Target: cyclin-dependent kinases regulatory subunit, from Basidiomycota.

Target sequence: MSKEEAPNEPTYEDYVERIQYSDKYNDDEWEYRHVILPKKMLKLLPEDYFDPAEPGVLRILSVEEWRQLGITQSMGWEHYEVHAPEPHILLFRREKDFLEKYQALVEAQHKQAEASAPAHAQTNGNK

Starting nanobody (residues numbered sequentially): QVQLQESGGGLVQAGGSLRLSCTTSGRTSSLRAVSWFRQAPGEEREFVGAILVISGSTYYADSVKGRFTISRDNAKNTFYLQMNSLKTEDTAVYYCAASRYSDDIVYFDFYIYWGQGTQVTVSS

The predicted pose of the binder on its target:
Amino acid sequence: MSKEEAPNEPTYEDYVERIQYSDKYNDDEWEYRHVILPKKMLKLLPEDYFDPAEPGVLRILSVEEWRQLGITQSMGWEHYEVHAPEPHILLFRREKDFLEKYQALVEAQHKQAEASAPAHAQTNGNK
Amino acid sequence: QVQLQESGGGLVQAGGSLRLSCTTSGRTSSLRAVSWFRQAPGEEREFVGAILVISGSTYYADSVKGRFTISRDNAKNTFYLQMNSLKTEDTAVYYCAASRYSDDIVYFDFYIYWGQGTQVTVSS
Repeated sequence: MSKEEAPNEPTYEDYVERIQYSDKYNDDEWEYRHVILPKKMLKLLPEDYFDPAEPGVLRILSVEEWRQLGITQSMGWEHYEVHAPEPHILLFRREKDFLEKYQALVEAQHKQAEASAPAHAQTNGNK
Repeated sequence: QVQLQESGGGLVQAGGSLRLSCTTSGRTSSLRAVSWFRQAPGEEREFVGAILVISGSTYYADSVKGRFTISRDNAKNTFYLQMNSLKTEDTAVYYCAASRYSDDIVYFDFYIYWGQGTQVTVSS
């Protein structure tokens, strides 16, 4: 007996494509954003992503955890608050000057690399 | 692994138009943004514009708004940069780049995949 799977049923990757990312908003200290998962996606998440004391409500996820579920936002964001009434909405914040600090760090590392070693001394010796 | 290949660069007179292409291949399903950057000699790489892969939203640097347009052809896995009303200051090597992030699209450090670049020269 063959398995009958409808070719139109959403895959997990189909749900990831439906994730919605709000525009950023901010106060004096923080940038904020919320990320809206498709509601049906919650049923596919690992059980340990949920608060054991409140069924159906997500706990605070680490960066690795929310990236693993498919959220594709850049660096510096943290999941900082649980929105129990609408558990498919994740609330994120990032330090307002994060990108300036990050860019300065990358430029400093780039200047050190240029000063300490020539690029590609041998084509077959790349590390 | 994703590969990007630019084409369409060349010499054009000021006021003219040119269309660049960026063909993507490999494991492209993880891409979330495709962007164009440019670099003139002795200068840092500059953001030109981007398209978000899922939504199709486009963004442009102020210096090119109204003159440059990004579009895509999903059937050919190709992204285009239409450059109109070209100026001599548009002379640069143009790079397409791709990111797995759907935000912070102006920061070149967040792009993992890069093309080899194509020269655009705008003569007066």

All structures and outcomes below are computed with a structural model, so they are plausible predictions that no measurement has confirmed.

## Round 1: F108E

The swap F108E, in the binder's CDR3 loop, gives a predicted gain over the starting design and becomes the reference. Neither Phe108 nor Glu108 keeps a steady contact with the target, so the contacts do not explain the gain. A charged side chain may simply suit this position better than a hydrophobic ring.

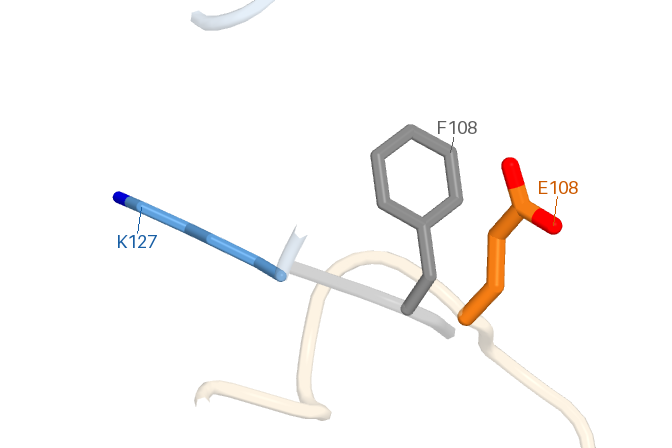
F108E near target Lys127, with the old side chain in gray, the new one in orange and the target residue in blue. Dashes in these pictures mark polar contacts in a single prediction; the discussion ignores those that don't recur across predictions.

## Round 2: E108D

With E108D, predicted affinity falls, and Glu108 stays. Aspartate keeps the charge on a shorter side chain and likewise has no lasting target contact. Binder Asp103 gains packing against target Arg33, which leaves the loss unexplained.

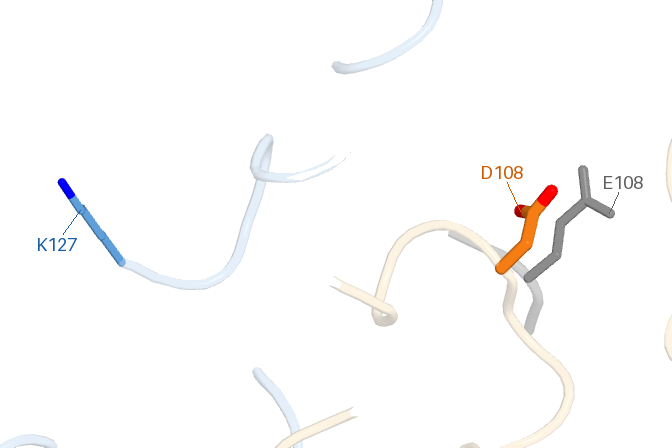
E108D, shown with target Lys127.

## Round 3: S102V

Predicted affinity rises with S102V in CDR3, and the swap is carried forward. Valine gives up the serine side chain's hydrogen bonds to target Thr72 but keeps the bond between the two backbones. It now packs against target Tyr21 and Thr72, while binder Asp103 gains packing on target Arg33. The added nonpolar contact probably outweighs the lost hydroxyl.

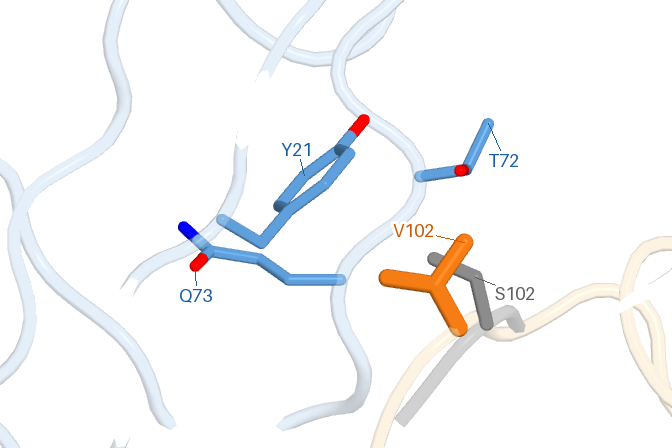
S102V, shown with target Tyr21, Thr72 and Gln73.

## Round 4: Y101T

Y101T, also in CDR3, brings a large predicted loss, so the reference stands. Tyr101 lies against Gln73, Ser74 and Met75 in a target loop, whereas the threonine variant cannot be placed reliably on the target. A small polar side chain may be unable to cover the surface that the ring does.

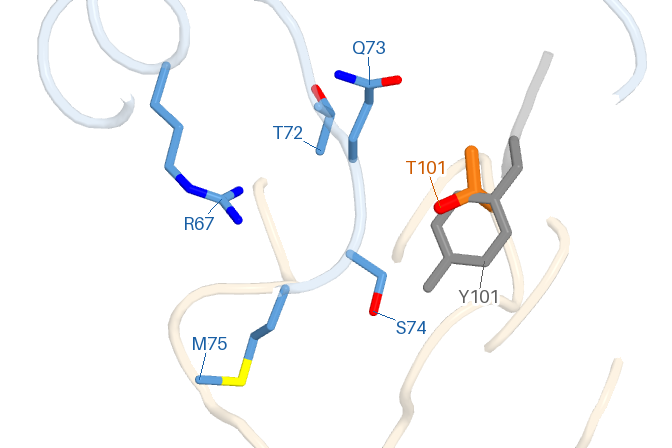
Y101T, shown with target Arg67 and Thr72 through Met75.

## Round 5: V106D

The CDR3 swap V106D yields a predicted gain and joins the reference. Neither residue touches the target consistently, so no direct contact accounts for the result. As at binder position 108, an acid replaces a hydrophobic side chain, which could favor solvation or the shape of the loop.

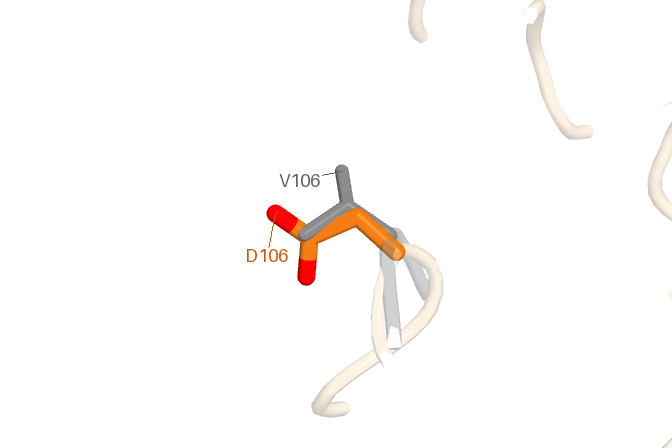
V106D, with no target residue near enough to draw.

## Round 6: Y101H

Predicted affinity falls sharply with Y101H, and Tyr101 is kept. The tyrosine covers target Gln73, Ser74 and Met75, but with histidine the model finds no dependable binding arrangement. Aromatic character alone seems insufficient, perhaps because the histidine ring is smaller and more polar.

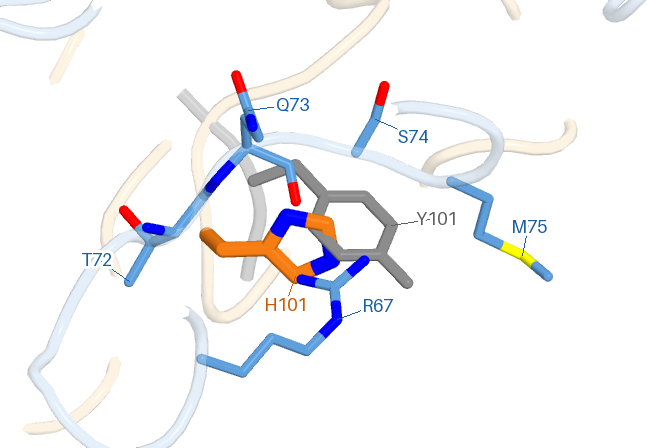
Y101H laid onto the reference pose, with target Arg67 and Thr72 through Met75.

## Round 7: Y101F

Y101F leaves predicted affinity essentially unchanged, and the reference retains tyrosine. Phenylalanine rests against the same target residues, Gln73, Ser74 and Met75. This suggests that the six-membered ring does the work and the hydroxyl adds little.

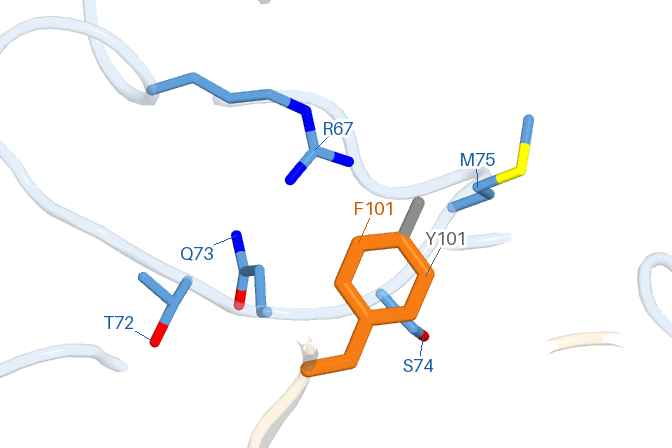
Y101F, shown with target Arg67 and Thr72 through Met75.

## Round 8: D103Q

The swap D103Q in CDR3 causes a large predicted loss and is dropped. Asp103 forms a salt bridge with target Arg33 and hydrogen bonds with target Trp77 and Ser74, including the serine's backbone. It also packs against Arg33, Gln73 and Ser74. The glutamine variant has no trustworthy placement, probably because a longer, neutral side chain cannot reproduce this polar network.

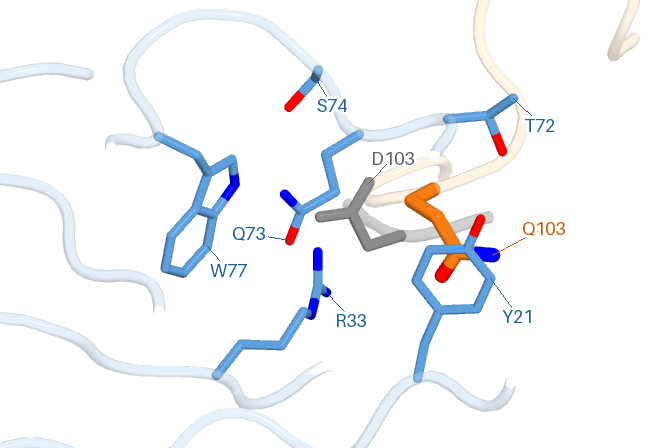
D103Q among target residues including Arg33, Gln73, Ser74 and Trp77.

## Round 9: Y101V

Y101V lowers predicted affinity, leaving the reference as it is. Valine still meets target Gln73 and Ser74, but it contacts Thr72 in place of Met75, consistent with a shorter reach. Why it fares less badly than threonine or histidine is uncertain.

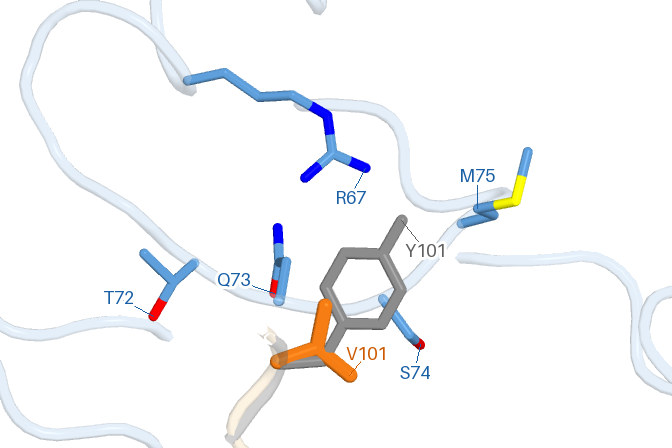
Y101V, shown with target Arg67 and Thr72 through Met75.

## Round 10: D103P

With D103P, predicted affinity falls steeply, and Asp103 remains. The model cannot settle on a bound position for this variant. Proline has no carboxylate to offer target Arg33, Ser74 or Trp77, and it also constrains the backbone. Together with the glutamine result, this points to a need for aspartate's charge and geometry.

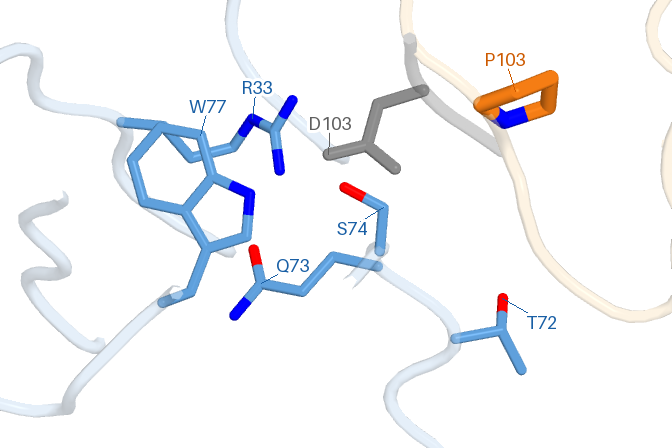
D103P laid onto the reference pose, with target Arg33, Thr72, Gln73, Ser74 and Trp77.

## Round 11: Y107Q

The CDR3 swap Y107Q produces a large predicted loss and is not kept. Tyr107 sits against Leu99 and Tyr102 of a target helix and hydrogen bonds to the backbone of target Leu99 and Gln103. Glutamine retains only the packing on Leu99. The binder also shifts, with its Arg32 leaving target Thr72 and its Phe110 leaving target Tyr102, so the tyrosine appears to help seat the wider interface.

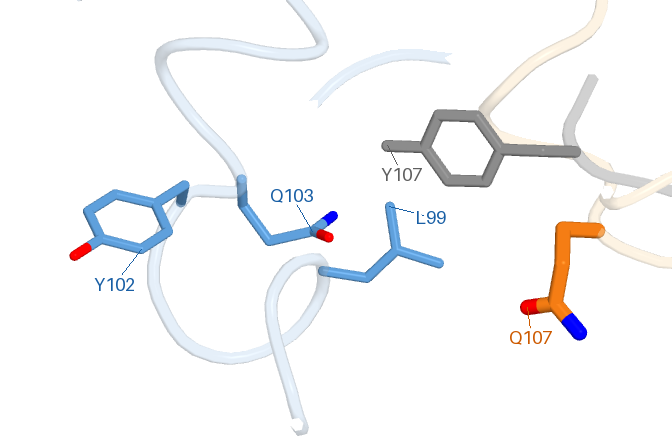
Y107Q, shown with target Leu99, Tyr102 and Gln103.

## Round 12: V102P

V102P sends predicted affinity far below that of the reference, which keeps Val102. Proline still touches target Tyr21 but loses both the packing and the backbone hydrogen bond with target Thr72. Binder Arg32, Tyr101 and Asp104 also lose their packing on target Thr72, Met75 and Ser74, respectively. Proline's rigid ring and missing amide hydrogen probably disrupt the backbone pairing and unsettle its neighbors.

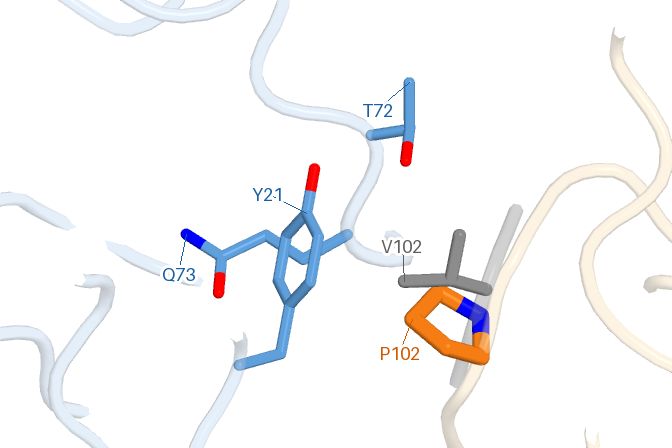
V102P, shown with target Tyr21, Thr72 and Gln73.

## Round 13: D109T

A predicted gain follows D109T in CDR3, and this variant becomes the reference. Asp109 packs only against target Tyr102. Threonine keeps that contact, adds target Val106 and hydrogen bonds to target Gln103, which also gains a hydrogen bond from binder Tyr107. A methyl group paired with a hydroxyl seems to suit this partly hydrophobic helix face better than a charge does.

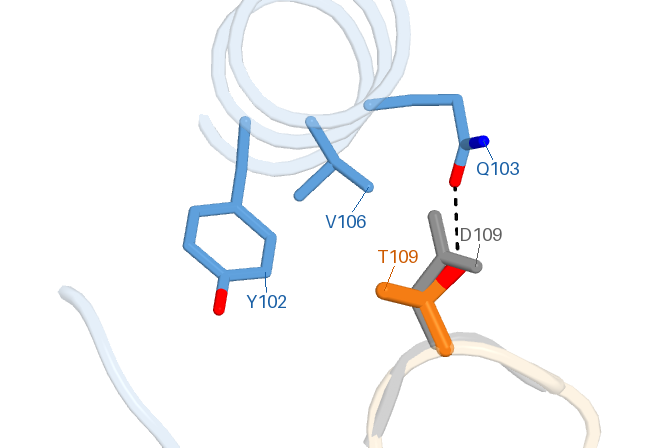
D109T, shown with target Tyr102, Gln103 and Val106.

## Round 14: Y107F

Predicted affinity holds about level with Y107F, so Tyr107 stays. Phenylalanine loses the hydrogen bonds to target Leu99 and Gln103, but it keeps the packing on Leu99 and Tyr102 and extends it to Gln103. Binder Asp104 also comes against target Leu99. Given the loss with glutamine, the ring seems to matter most, although the new packing may be compensating for the hydroxyl.

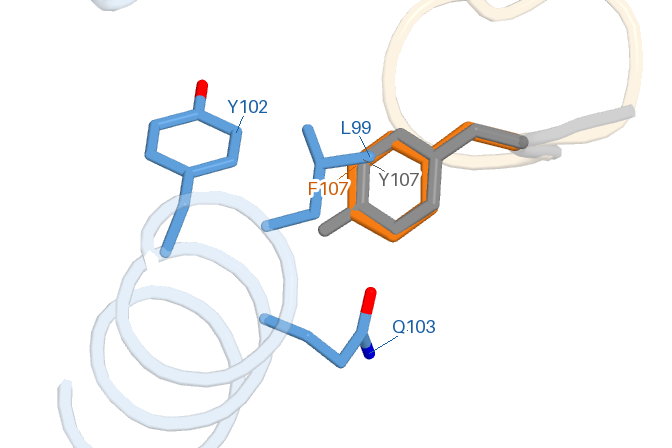
Y107F, shown with target Leu99, Tyr102 and Gln103.

## Round 15: Y101L

Y101L results in a large predicted loss and is set aside. Where tyrosine spans target Gln73, Ser74 and Met75, leucine leaves the binder's placement uncertain. Hydrophobic bulk apparently cannot replace the flat ring, though the contacts do not show why the smaller valine is better tolerated.

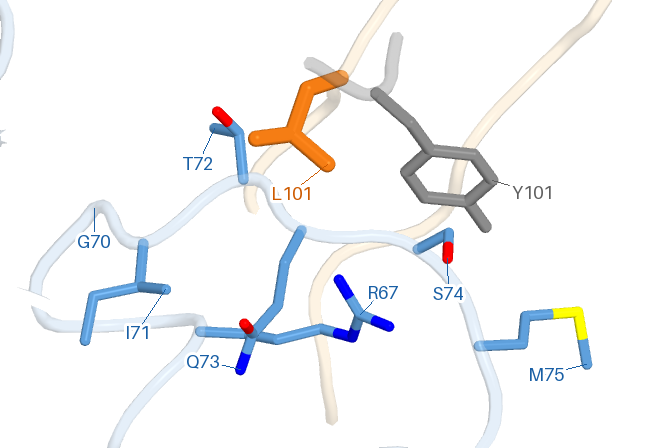
Y101L laid onto the reference pose, with target Arg67 and Gly70 through Met75.

## Round 16: R100T

The CDR3 swap R100T makes little difference to predicted affinity, and Arg100 is retained. Both arginine and threonine only graze target Thr72, which probably explains why a change in both size and charge is tolerated.

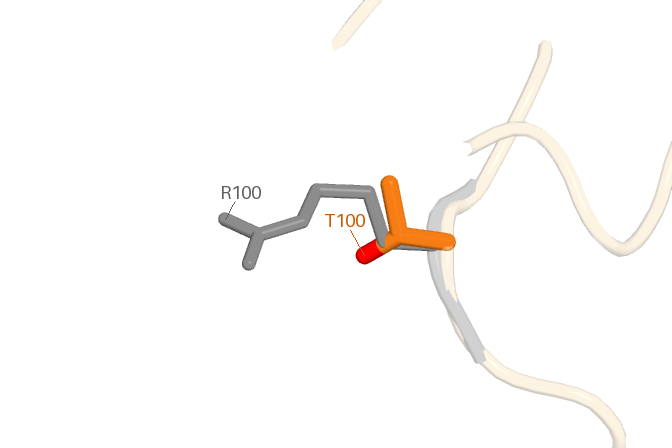
R100T, with no target residue near enough to draw.

## Final design and target preferences

The best design of the series is the reference from round 13, carrying S102V, V106D, F108E and D109T. It shows a large predicted gain over the start, and its interface is modelled with confidence.

Final nanobody: QVQLQESGGGLVQAGGSLRLSCTTSGRTSSLRAVSWFRQAPGEEREFVGAILVISGSTYYADSVKGRFTISRDNAKNTFYLQMNSLKTEDTAVYYCAASRYVDDIDYETFYIYWGQGTQVTVSS

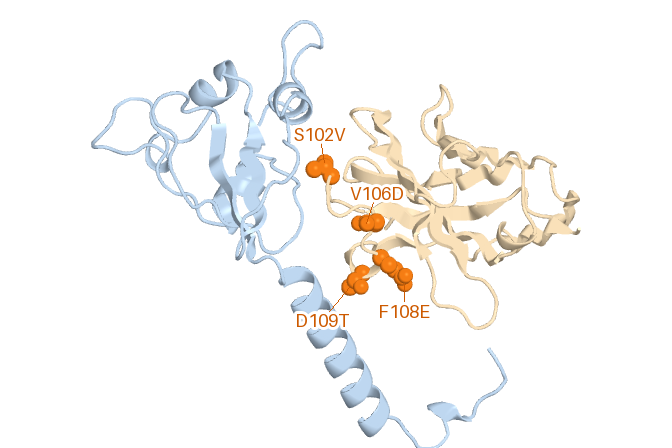
The whole final complex, with the target in pale blue, the binder in pale orange and the side chains that differ from the start as orange spheres.

The predictions favor a CDR3 that engages both the target loop from Thr72 to Trp77 and the helix face from Leu99 to Val106. Against the loop, they favor tyrosine or phenylalanine at binder position 101, a small hydrophobic residue such as valine at 102 with its backbone free to pair with target Thr72, and aspartate at 103 to meet target Arg33, Ser74 and Trp77. Against the helix, they favor tyrosine or phenylalanine at binder position 107 and threonine over aspartate at 109.

Binder Asp104 forms salt bridges with target Lys24 and Arg94, binder Phe110 contacts both loop and helix, and binder Arg32 and Ile54 rest on target Thr72 and Glu17, respectively. No swap tests these four positions. Away from the steady contacts, the predictions prefer aspartate at binder position 106 and glutamate at 108, for unclear reasons, while position 100 accepts arginine or threonine.

The modelled losses argue against replacing the ring at binder position 101 with threonine, histidine, leucine or valine, against glutamine at 103 or 107, and against proline at 102 or 103.